Editing a minibinder against a Cuscuta campestris protease domain

The target is a ubiquitin-like protease family profile domain-containing protein from Cuscuta campestris, possibly just one domain of it.

Target sequence: MVGTLACGNIGQRSRKLADRFKGACDGQHFLIPFNDVNHWALTVVKPNEEVVYYMDPLKRSIDSQEWTEVVDNAIVLYKSTMNTPMLKKKVSWENMAGIPMQKGSVDCGLFVMRYMKEICQDKEVQFASKWARRGNLEYTEDDINQTKVEFAKYFMSHNAI

Starting binder: MIDDAEYRYFAFSTFVEMVESSDVTEEFKELARRMLEVMKKQAVDEDERRLLERAERKIRRWQ

Here is the predicted structure of the unmutated complex.
């Protein structure tokens, strides 16, 4: 739902997102691409822990009050529907350390997609500490090309023509 | 996943990035033509259609 053109007001977006969190296990994370003025970043939400990791290929911090409000409200609403009080006064937002950085300004979606692939392939619940230890190793040209082909194959297999 | 509006726009936007990159492999080119036709059927608003027109113009120049 969130981060693109067809979304409703903040409340509507928050409710849609909260619905996705229903049934979340402890430590479960949700991967939400966010478009901030023609730039893609990845929002990784752990609703039970009330933590959000932000993965911007340009390594900028989140500066959208609207998106922050949508996500924060979604977590509050989720907790409310589960009759679970909030653990903290506010949701924590953290920049994910150690992520590979894009060099230009035109391939941010590719980087977000690659982040999502690696997070999904890694069954480690504590993925944040693993990313922090990467030491800002860059993706190779082969990594980026592999991501393109894997996306294409995934897309075609799930949209059978 | 692809049917969700936010993920659809992300997928289309990222597809355009892939098509416009300088090192497009022949394997990807073949897949991209098919992907474009499927995406055109899925598109629901003008912004999505504009993205696909942009990709289509680039793909035509591959021939």
């Amino acid at each position: 739902m969130v981060g693109t053109l067809a979304c409703g007001n903040i409340g509507q977006r928050s409710r849609k997102l909260a619905d996705r969190f229903k049934g979340a296990c402890d430590g479960q994370h949700f991967l939400i691409p966010f478009n901030d003025v023609n730039h893609w970043a990845l929002t990784v939400v752990k609703p039970n822990e009330e933590v959000v990791y932000y993965m911007d290929p340009l390594k900028r911090s989140i500066d959208s009050q609207e998106w922050t409000e949508v996500v924060d409200n979604a977590i509050v609403l989720y907790k409310s529907t589960m009759n679970t009080p909030m653990l903290k006064k506010k949701v924590s937002w953290e920049n994910m350390a150690g992520i590979p950085m894009q060099k230009g300004s035109v391939d941010c979606g590719l980087f977000v997609m690659r982040y999502m692939k690696e997070i999904c392939q890694d069954k480690e619940v504590q993925f944040a500490s693993k990313w922090a230890r990467r030491g800002n190793l860059e993706y190779t040209e082969d990594d980026i090309n592999q991501t393109k082909v894997e996306f294409a194959k995934y897309f075609m297999s799930h949209n059978a023509i | 996943m692809i049917d969700d509006a936010e993920y659809r726009y992300f997928a289309f936007s990222t597809f355009v990035e892939m098509v416009e990159s300088s090192d497009v492999t022949e394997e990807f080119k073949e897949l991209a033509r098919r992907m474009l036709e499927v995406m055109k059927k899925q598109a629901v608003d003008e912004d999505e259609r504009r993205l696909l027109e942009r990709a289509e113009r680039k793909i035509r120049r591959w021939q």

All structures and effects on binding here are a model's informed guesses, not measurements.

1. What does D4I/T14Q/S21D do? Binder loop residues D4 and S21 make a salt bridge to target R20 and a hydrogen bond to K148, respectively, while helix 1's T14 lies against target G109, L110 and M113. Prediction: The mutant is inferior by the score. D21 forms a salt bridge with K148, but I4 only grazes R20, Q14 misses L110, and binder S13 leaves target W40. These losses may outweigh the gain.

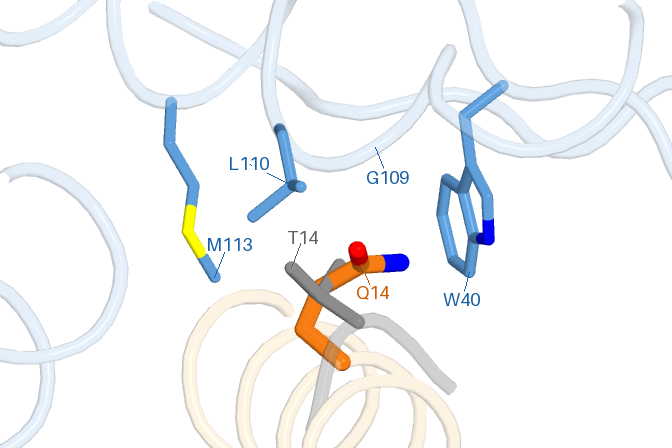
T14Q near target W40, G109, L110 and M113, with the old side chain gray, the new one orange and target residues blue. These views use one predicted model apiece and draw its polar contacts as dashes; some don't hold up in repeat predictions, and the text doesn't count them.

2. How does M35I fare in helix 2, where the methionine touches target F151, A152, F155 and M156? Prediction: The score is about level, so the parent sequence stays. I35 keeps all but F151, which binder F15 now meets. A shorter hydrophobic side chain seems sufficient.

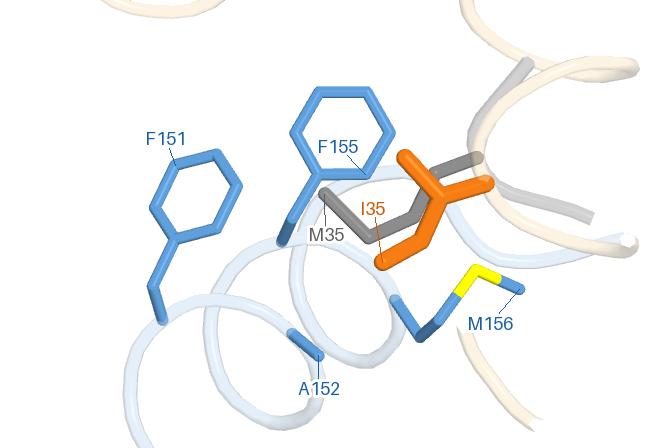
M35I with target F151, A152, F155 and M156.

3. What comes of V24N, at a loop position with no lasting target contact? Prediction: This mutant is superior by the score and becomes the parent sequence. N24 hydrogen-bonds to target K148, so the likely benefit is a polar partner for the lysine, which valine's side chain cannot supply.

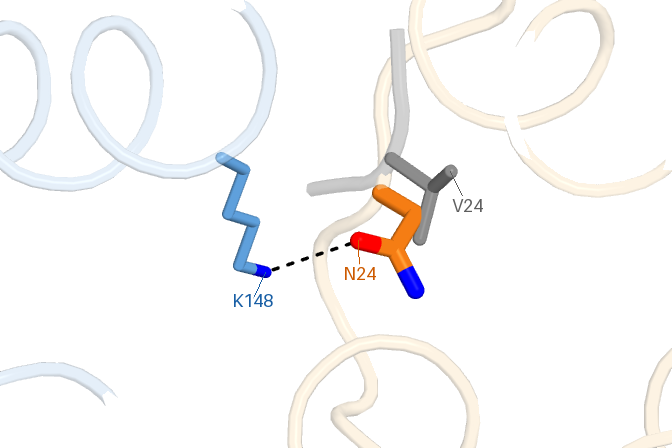
V24N beside target K148.

4. What about E6A/Q42M? In helix 1, E6 touches target G3, hydrogen-bonds to the T4 and L5 backbone and forms a salt bridge with R20; in helix 2, Q42 hydrogen-bonds to target N159. Prediction: The score hardly moves, and neither edit is kept. A6 only brushes G3 and L5, while M42 rests against F155 and N159. The polar bonds may be dispensable, or the new packing may offset their loss.

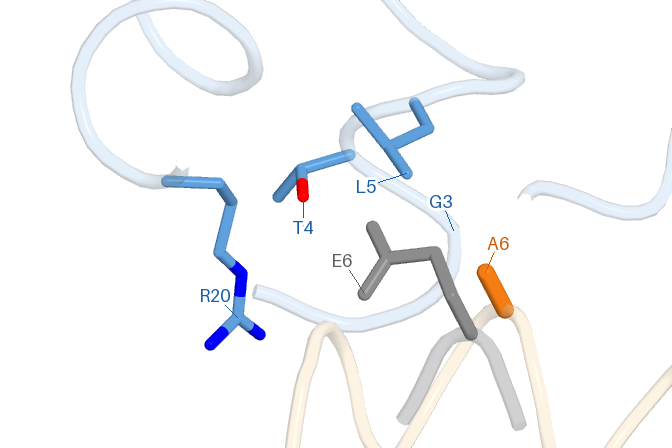
E6A with target G3, T4, L5 and R20.

5. How does E6A/T14S/M35V compare? E6 engages the target's N-terminal loop and R20, T14 meets target G109 and M113, and M35 lies on the F151–M156 helix surface. Prediction: Superior by the score, it becomes the parent sequence. A6 has only faint contacts, S14 keeps both partners, and V35 gives up F151. Binder F15 and M18 gain target F151 and M113, respectively. Smaller side chains may let these neighbors settle closer, though no single edit can be credited.

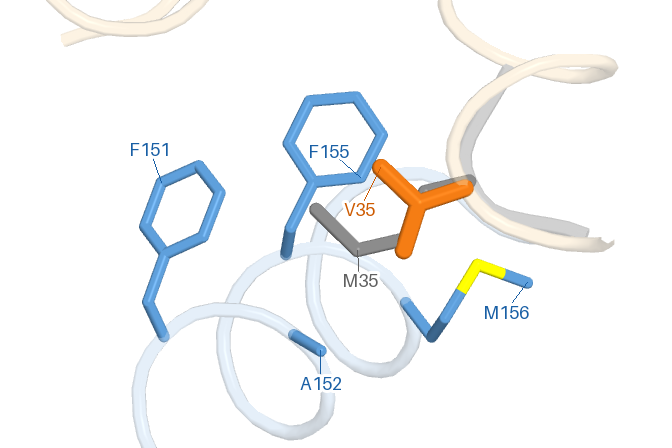
M35V with target F151, A152, F155 and M156.

6. What happens with M39F, where helix 2 touches target F151 and F155? Prediction: The score marks it as inferior. F39 keeps both partners, but binder V38 loses target F155 and M156, and binder A11 moves from F151 to F155. The rigid ring probably displaces neighbors that a flexible methionine accommodates.

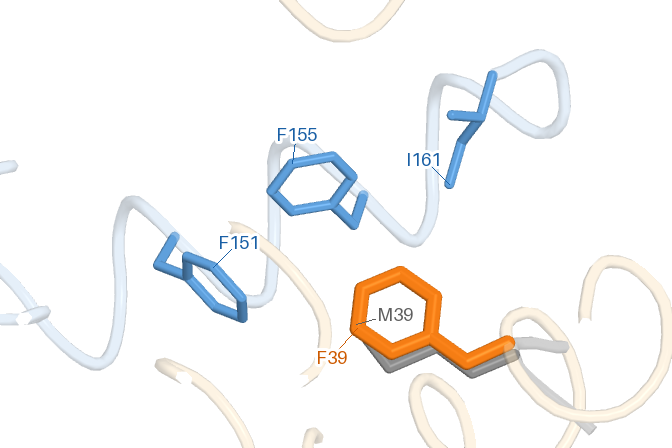
M39F with target F151, F155 and I161.

7. What does A11T change in helix 1, where alanine touches target F151? Prediction: It roughly ties on the score and is not kept. T11 also reaches F155, while binder T25 loses its hydrogen bond to target N145. There appears to be room for slightly more bulk.

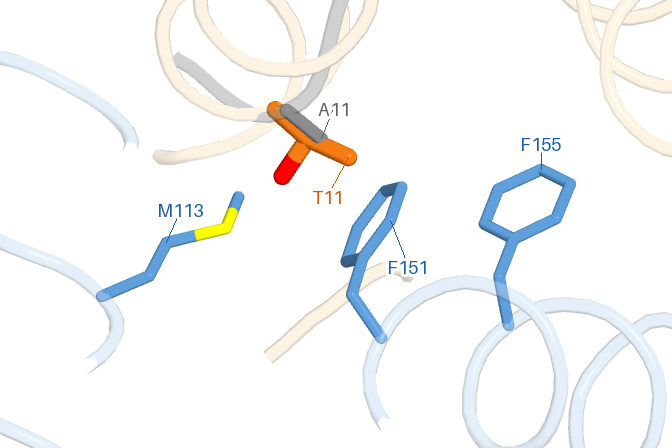
A11T with target M113, F151 and F155.

8. What follows from D4S/Y7V/F10M? D4 pairs with target R20. In helix 1, Y7 touches target P33 and hydrogen-bonds to the target's L31 backbone, and F10 sits among target P33, W40, V112, M113 and M116. Prediction: The mutant is far inferior by the score. S4 and V7 hold no lasting contacts, and M10 trades M116 for G109. Losing two rings and a salt bridge plausibly loosens this end of the binder.

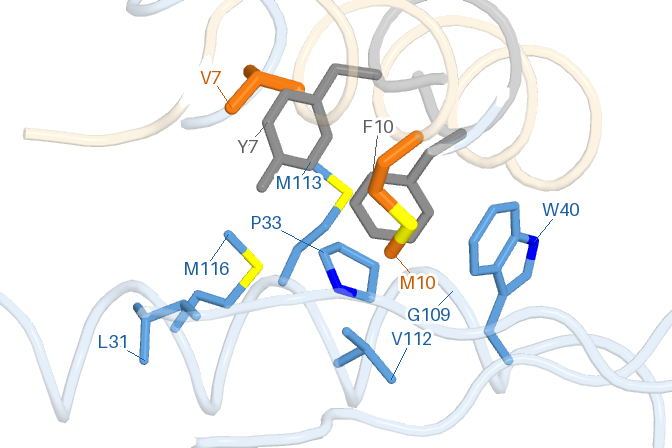
F10M and Y7V with target L31, P33, W40, V112, M113 and M116.

9. How does Q42M do alone, replacing the glutamine that hydrogen-bonds to target N159? Prediction: The score is essentially unchanged, and the parent sequence stays. M42 leans on F155 and N159, apparently a fair exchange of a hydrogen bond for nonpolar contact.

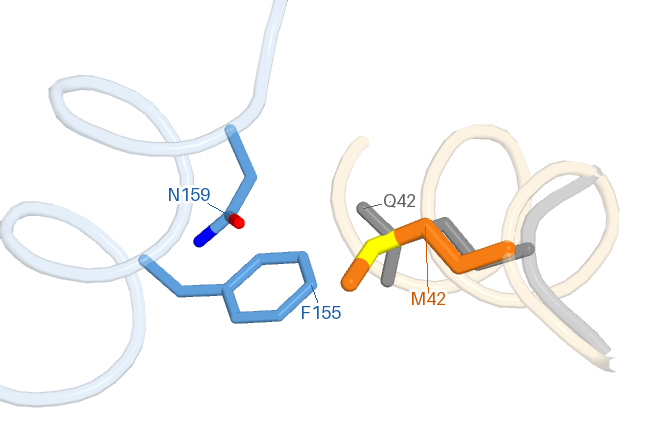
Q42M with target F155 and N159.

10. What is the effect of A6I/F28Y? A6 skims target V2, G3 and T4, and helix 2's F28 rests on target K148 and A152. Prediction: By the score it is far inferior. The binder shifts position: I6 meets target M1 and P33, Y28 has no stable partner, and binder S13 loses target W40. Either the added hydroxyl or the bulk at position 6 could be unseating it.

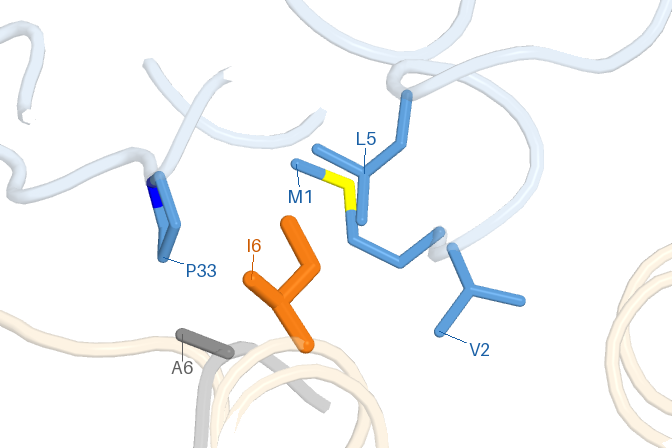
A6I with target M1, V2, L5 and P33, the old binder overlaid on the new pose.

11. What about F28I/L31I in helix 2? F28 contacts target K148 and A152, and binder L31 contacts A152 and K153. Prediction: This pair also scores as far inferior. I28 retains only K148, I31 swaps K153 for V149, and binder F10 and M18 lose target M116 and L110, respectively. Side chains that branch near the backbone may fit poorly here, disturbing helix 1 too.

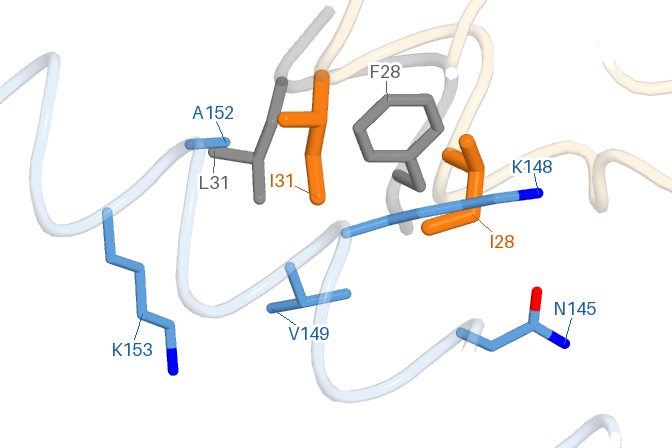
F28I and L31I with target K148, V149, A152 and K153.

12. How does A11W/E17L fare? A11 touches target F151, while E17, also in helix 1, touches target V106 and hydrogen-bonds to the C108 and G109 backbone. Prediction: The score puts it down as far inferior. W11 reaches M113 as well as F151, and L17 only grazes V106, without the hydrogen bonds. Tryptophan may crowd the interface, or leucine may suit the polar backbone poorly.

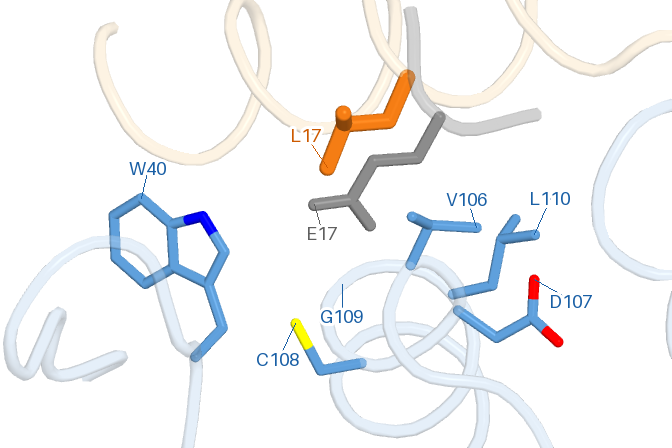
E17L with target V106, D107, C108 and G109.

13. What does F10W/A11K do? F10 occupies the target pocket of P33, W40, V112, M113 and M116, and A11 meets target F151. Prediction: The result is far inferior by the score. Both new residues keep the same partners, and binder Y7 loses its bond to the target's L31 backbone, so contacts explain little. An oversized ring or a charge in hydrophobic surroundings could be responsible.

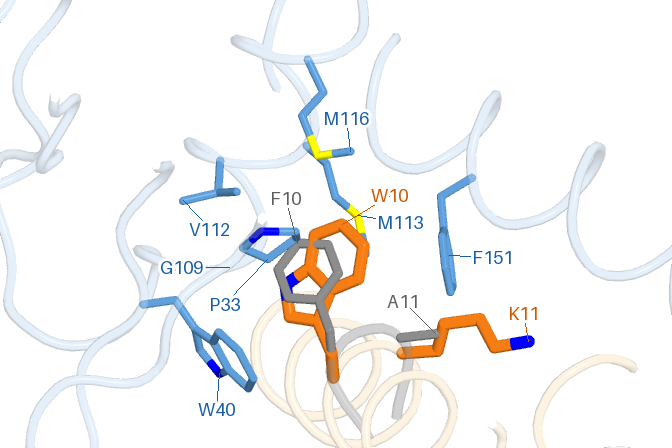
F10W and A11K with target P33, W40, V112, M113, M116 and F151.

14. What happens with F10M alone, in that same pocket? Prediction: It is far inferior by the score. M10 still touches target P33 and W40 but loses V112, M113 and M116. The phenyl ring apparently fills the pocket as a slender chain cannot, and this edit could explain much of mutant 8's decline.

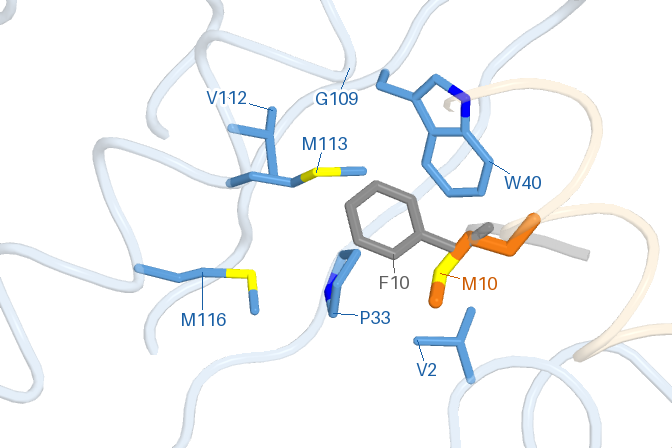
F10M with target P33, W40, V112, M113 and M116.

15. How does F10Y/F15L/E27L compare? F10 fills its pocket, helix 1's F15 touches target F151, and helix 2's E27 contacts target V149 and forms a salt bridge with K153. Prediction: The score finds it inferior. Y10 adds hydrogen bonds to the target's G109 and M113 backbone, L15 keeps F151, and L27 keeps only V149. The lost salt bridge or the cost of burying a hydroxyl may outweigh the new bonds.

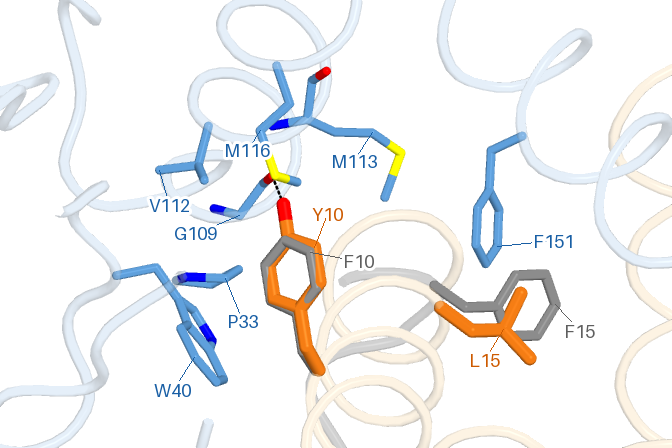
F10Y and F15L with target P33, W40, G109, M113 and F151.

16. What comes of V38I, where helix 2 meets target F155, M156 and N159? Prediction: The score is comparable, and the parent sequence stays. I38 has the same partners, so the extra carbon seems to add little.

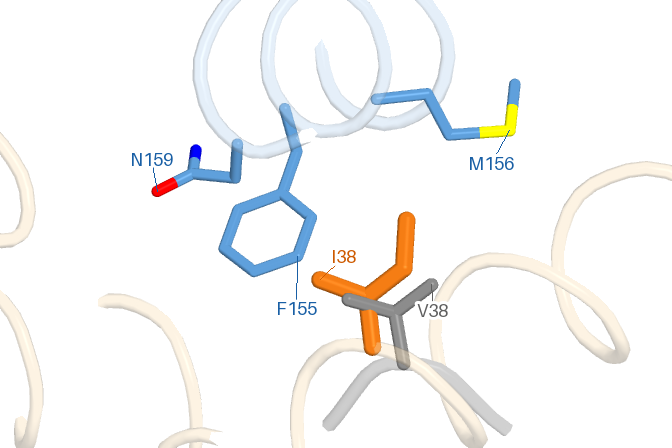
V38I with target F155, M156 and N159.

17. What about E17G/R34K? E17 touches target V106 and bonds to the C108 and G109 backbone, and helix 2's R34 lies against target M156. Prediction: The mutant is superior by the score and becomes the parent sequence. G17 only skims V106, K34 keeps M156, and binder M18 gains a backbone hydrogen bond to target K148. Removing the glutamate may ease the fit, suggesting that mutant 12 suffered more from bulk than from lost bonds, but neither edit is tested alone.

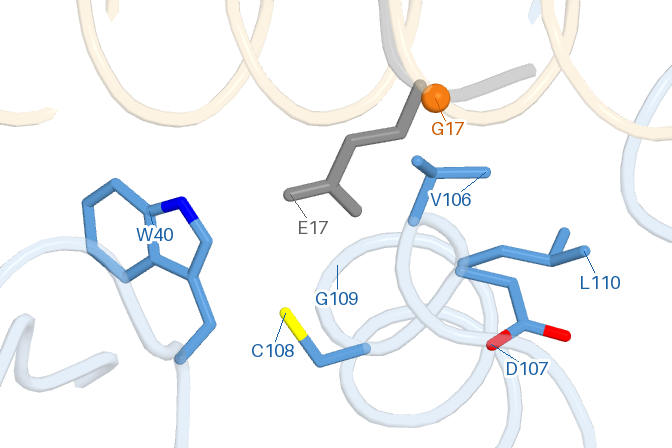
E17G with target V106, D107, C108 and G109.

18. What does Y9F change in helix 1, where tyrosine touches target V2 and W40? Prediction: With the score about even, the edit is not kept. F9 retains W40 and trades V2 for N35, so the hydroxyl appears unnecessary.

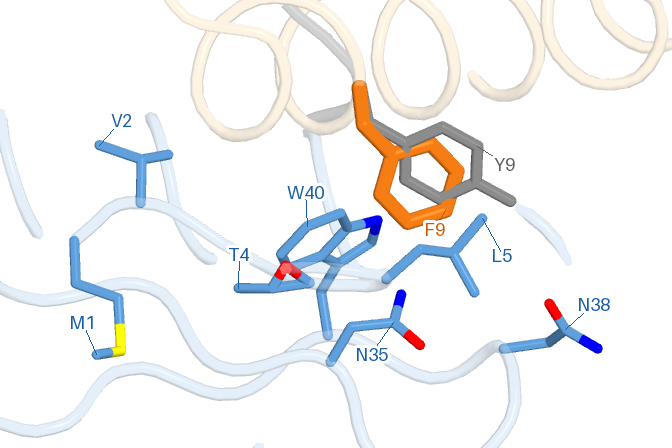
Y9F with target V2, N35 and W40.

19. How does Q42M fare in this parent sequence, where Q42 still hydrogen-bonds to target N159? Prediction: The score again shows no real difference, and the edit is dropped. M42 touches F155 and N159, suggesting that either side chain serves.

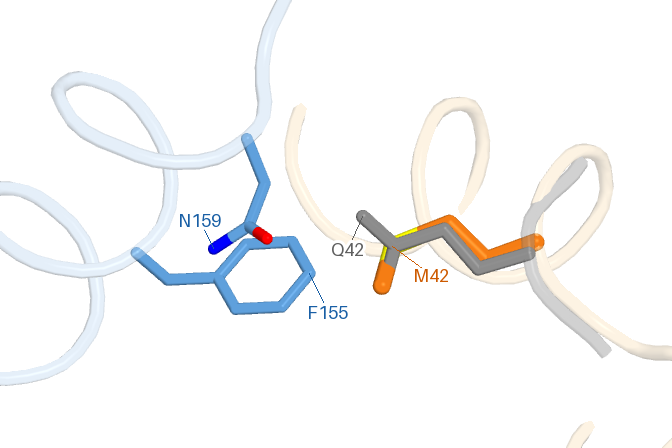
Q42M with target F155 and N159.

The best design overall is mutant 17, carrying E6A/T14S/E17G/V24N/R34K/M35V. It is far superior to the start by the score, and its interface is predicted with confidence.

Final binder: MIDDAAYRYFAFSSFVGMVESSDNTEEFKELARKVLEVMKKQAVDEDERRLLERAERKIRRWQ

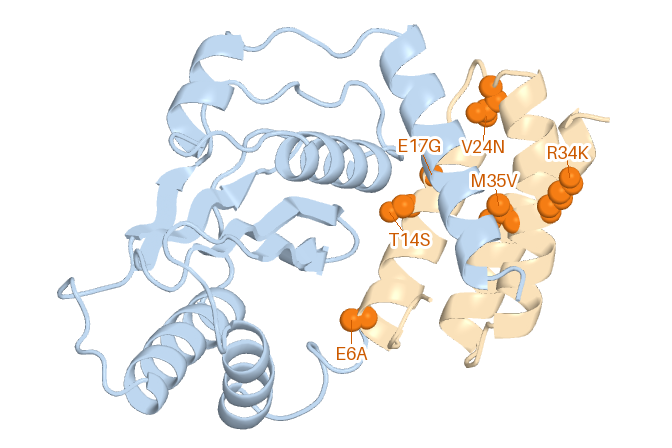
The final complex, with the target pale blue, the binder pale orange and the changed side chains as orange spheres.

The predictions favor a hydrophobic core with polar edges. Binder position 10 has the clearest preference: phenylalanine, in the pocket of target P33, W40, V112, M113 and M116. Binder F15, M18, F28, L31 and M39, with valine or isoleucine at 35 and 38, cover the target helix from K148 to M156. At the edge, the predictions favor binder N24 as a partner for target K148, and the best design retains E27 opposite target K153.

Small residues at binder positions 6, 11, 14 and 17 accompany the best predicted binding, while 9 and 42 tolerate the alternatives tried. The clearest edits to avoid are F10M and M39F. Bulky or charged residues at 11, leucine at 17 and replacements for F28 also look unfavorable, though only on the evidence of combined edits.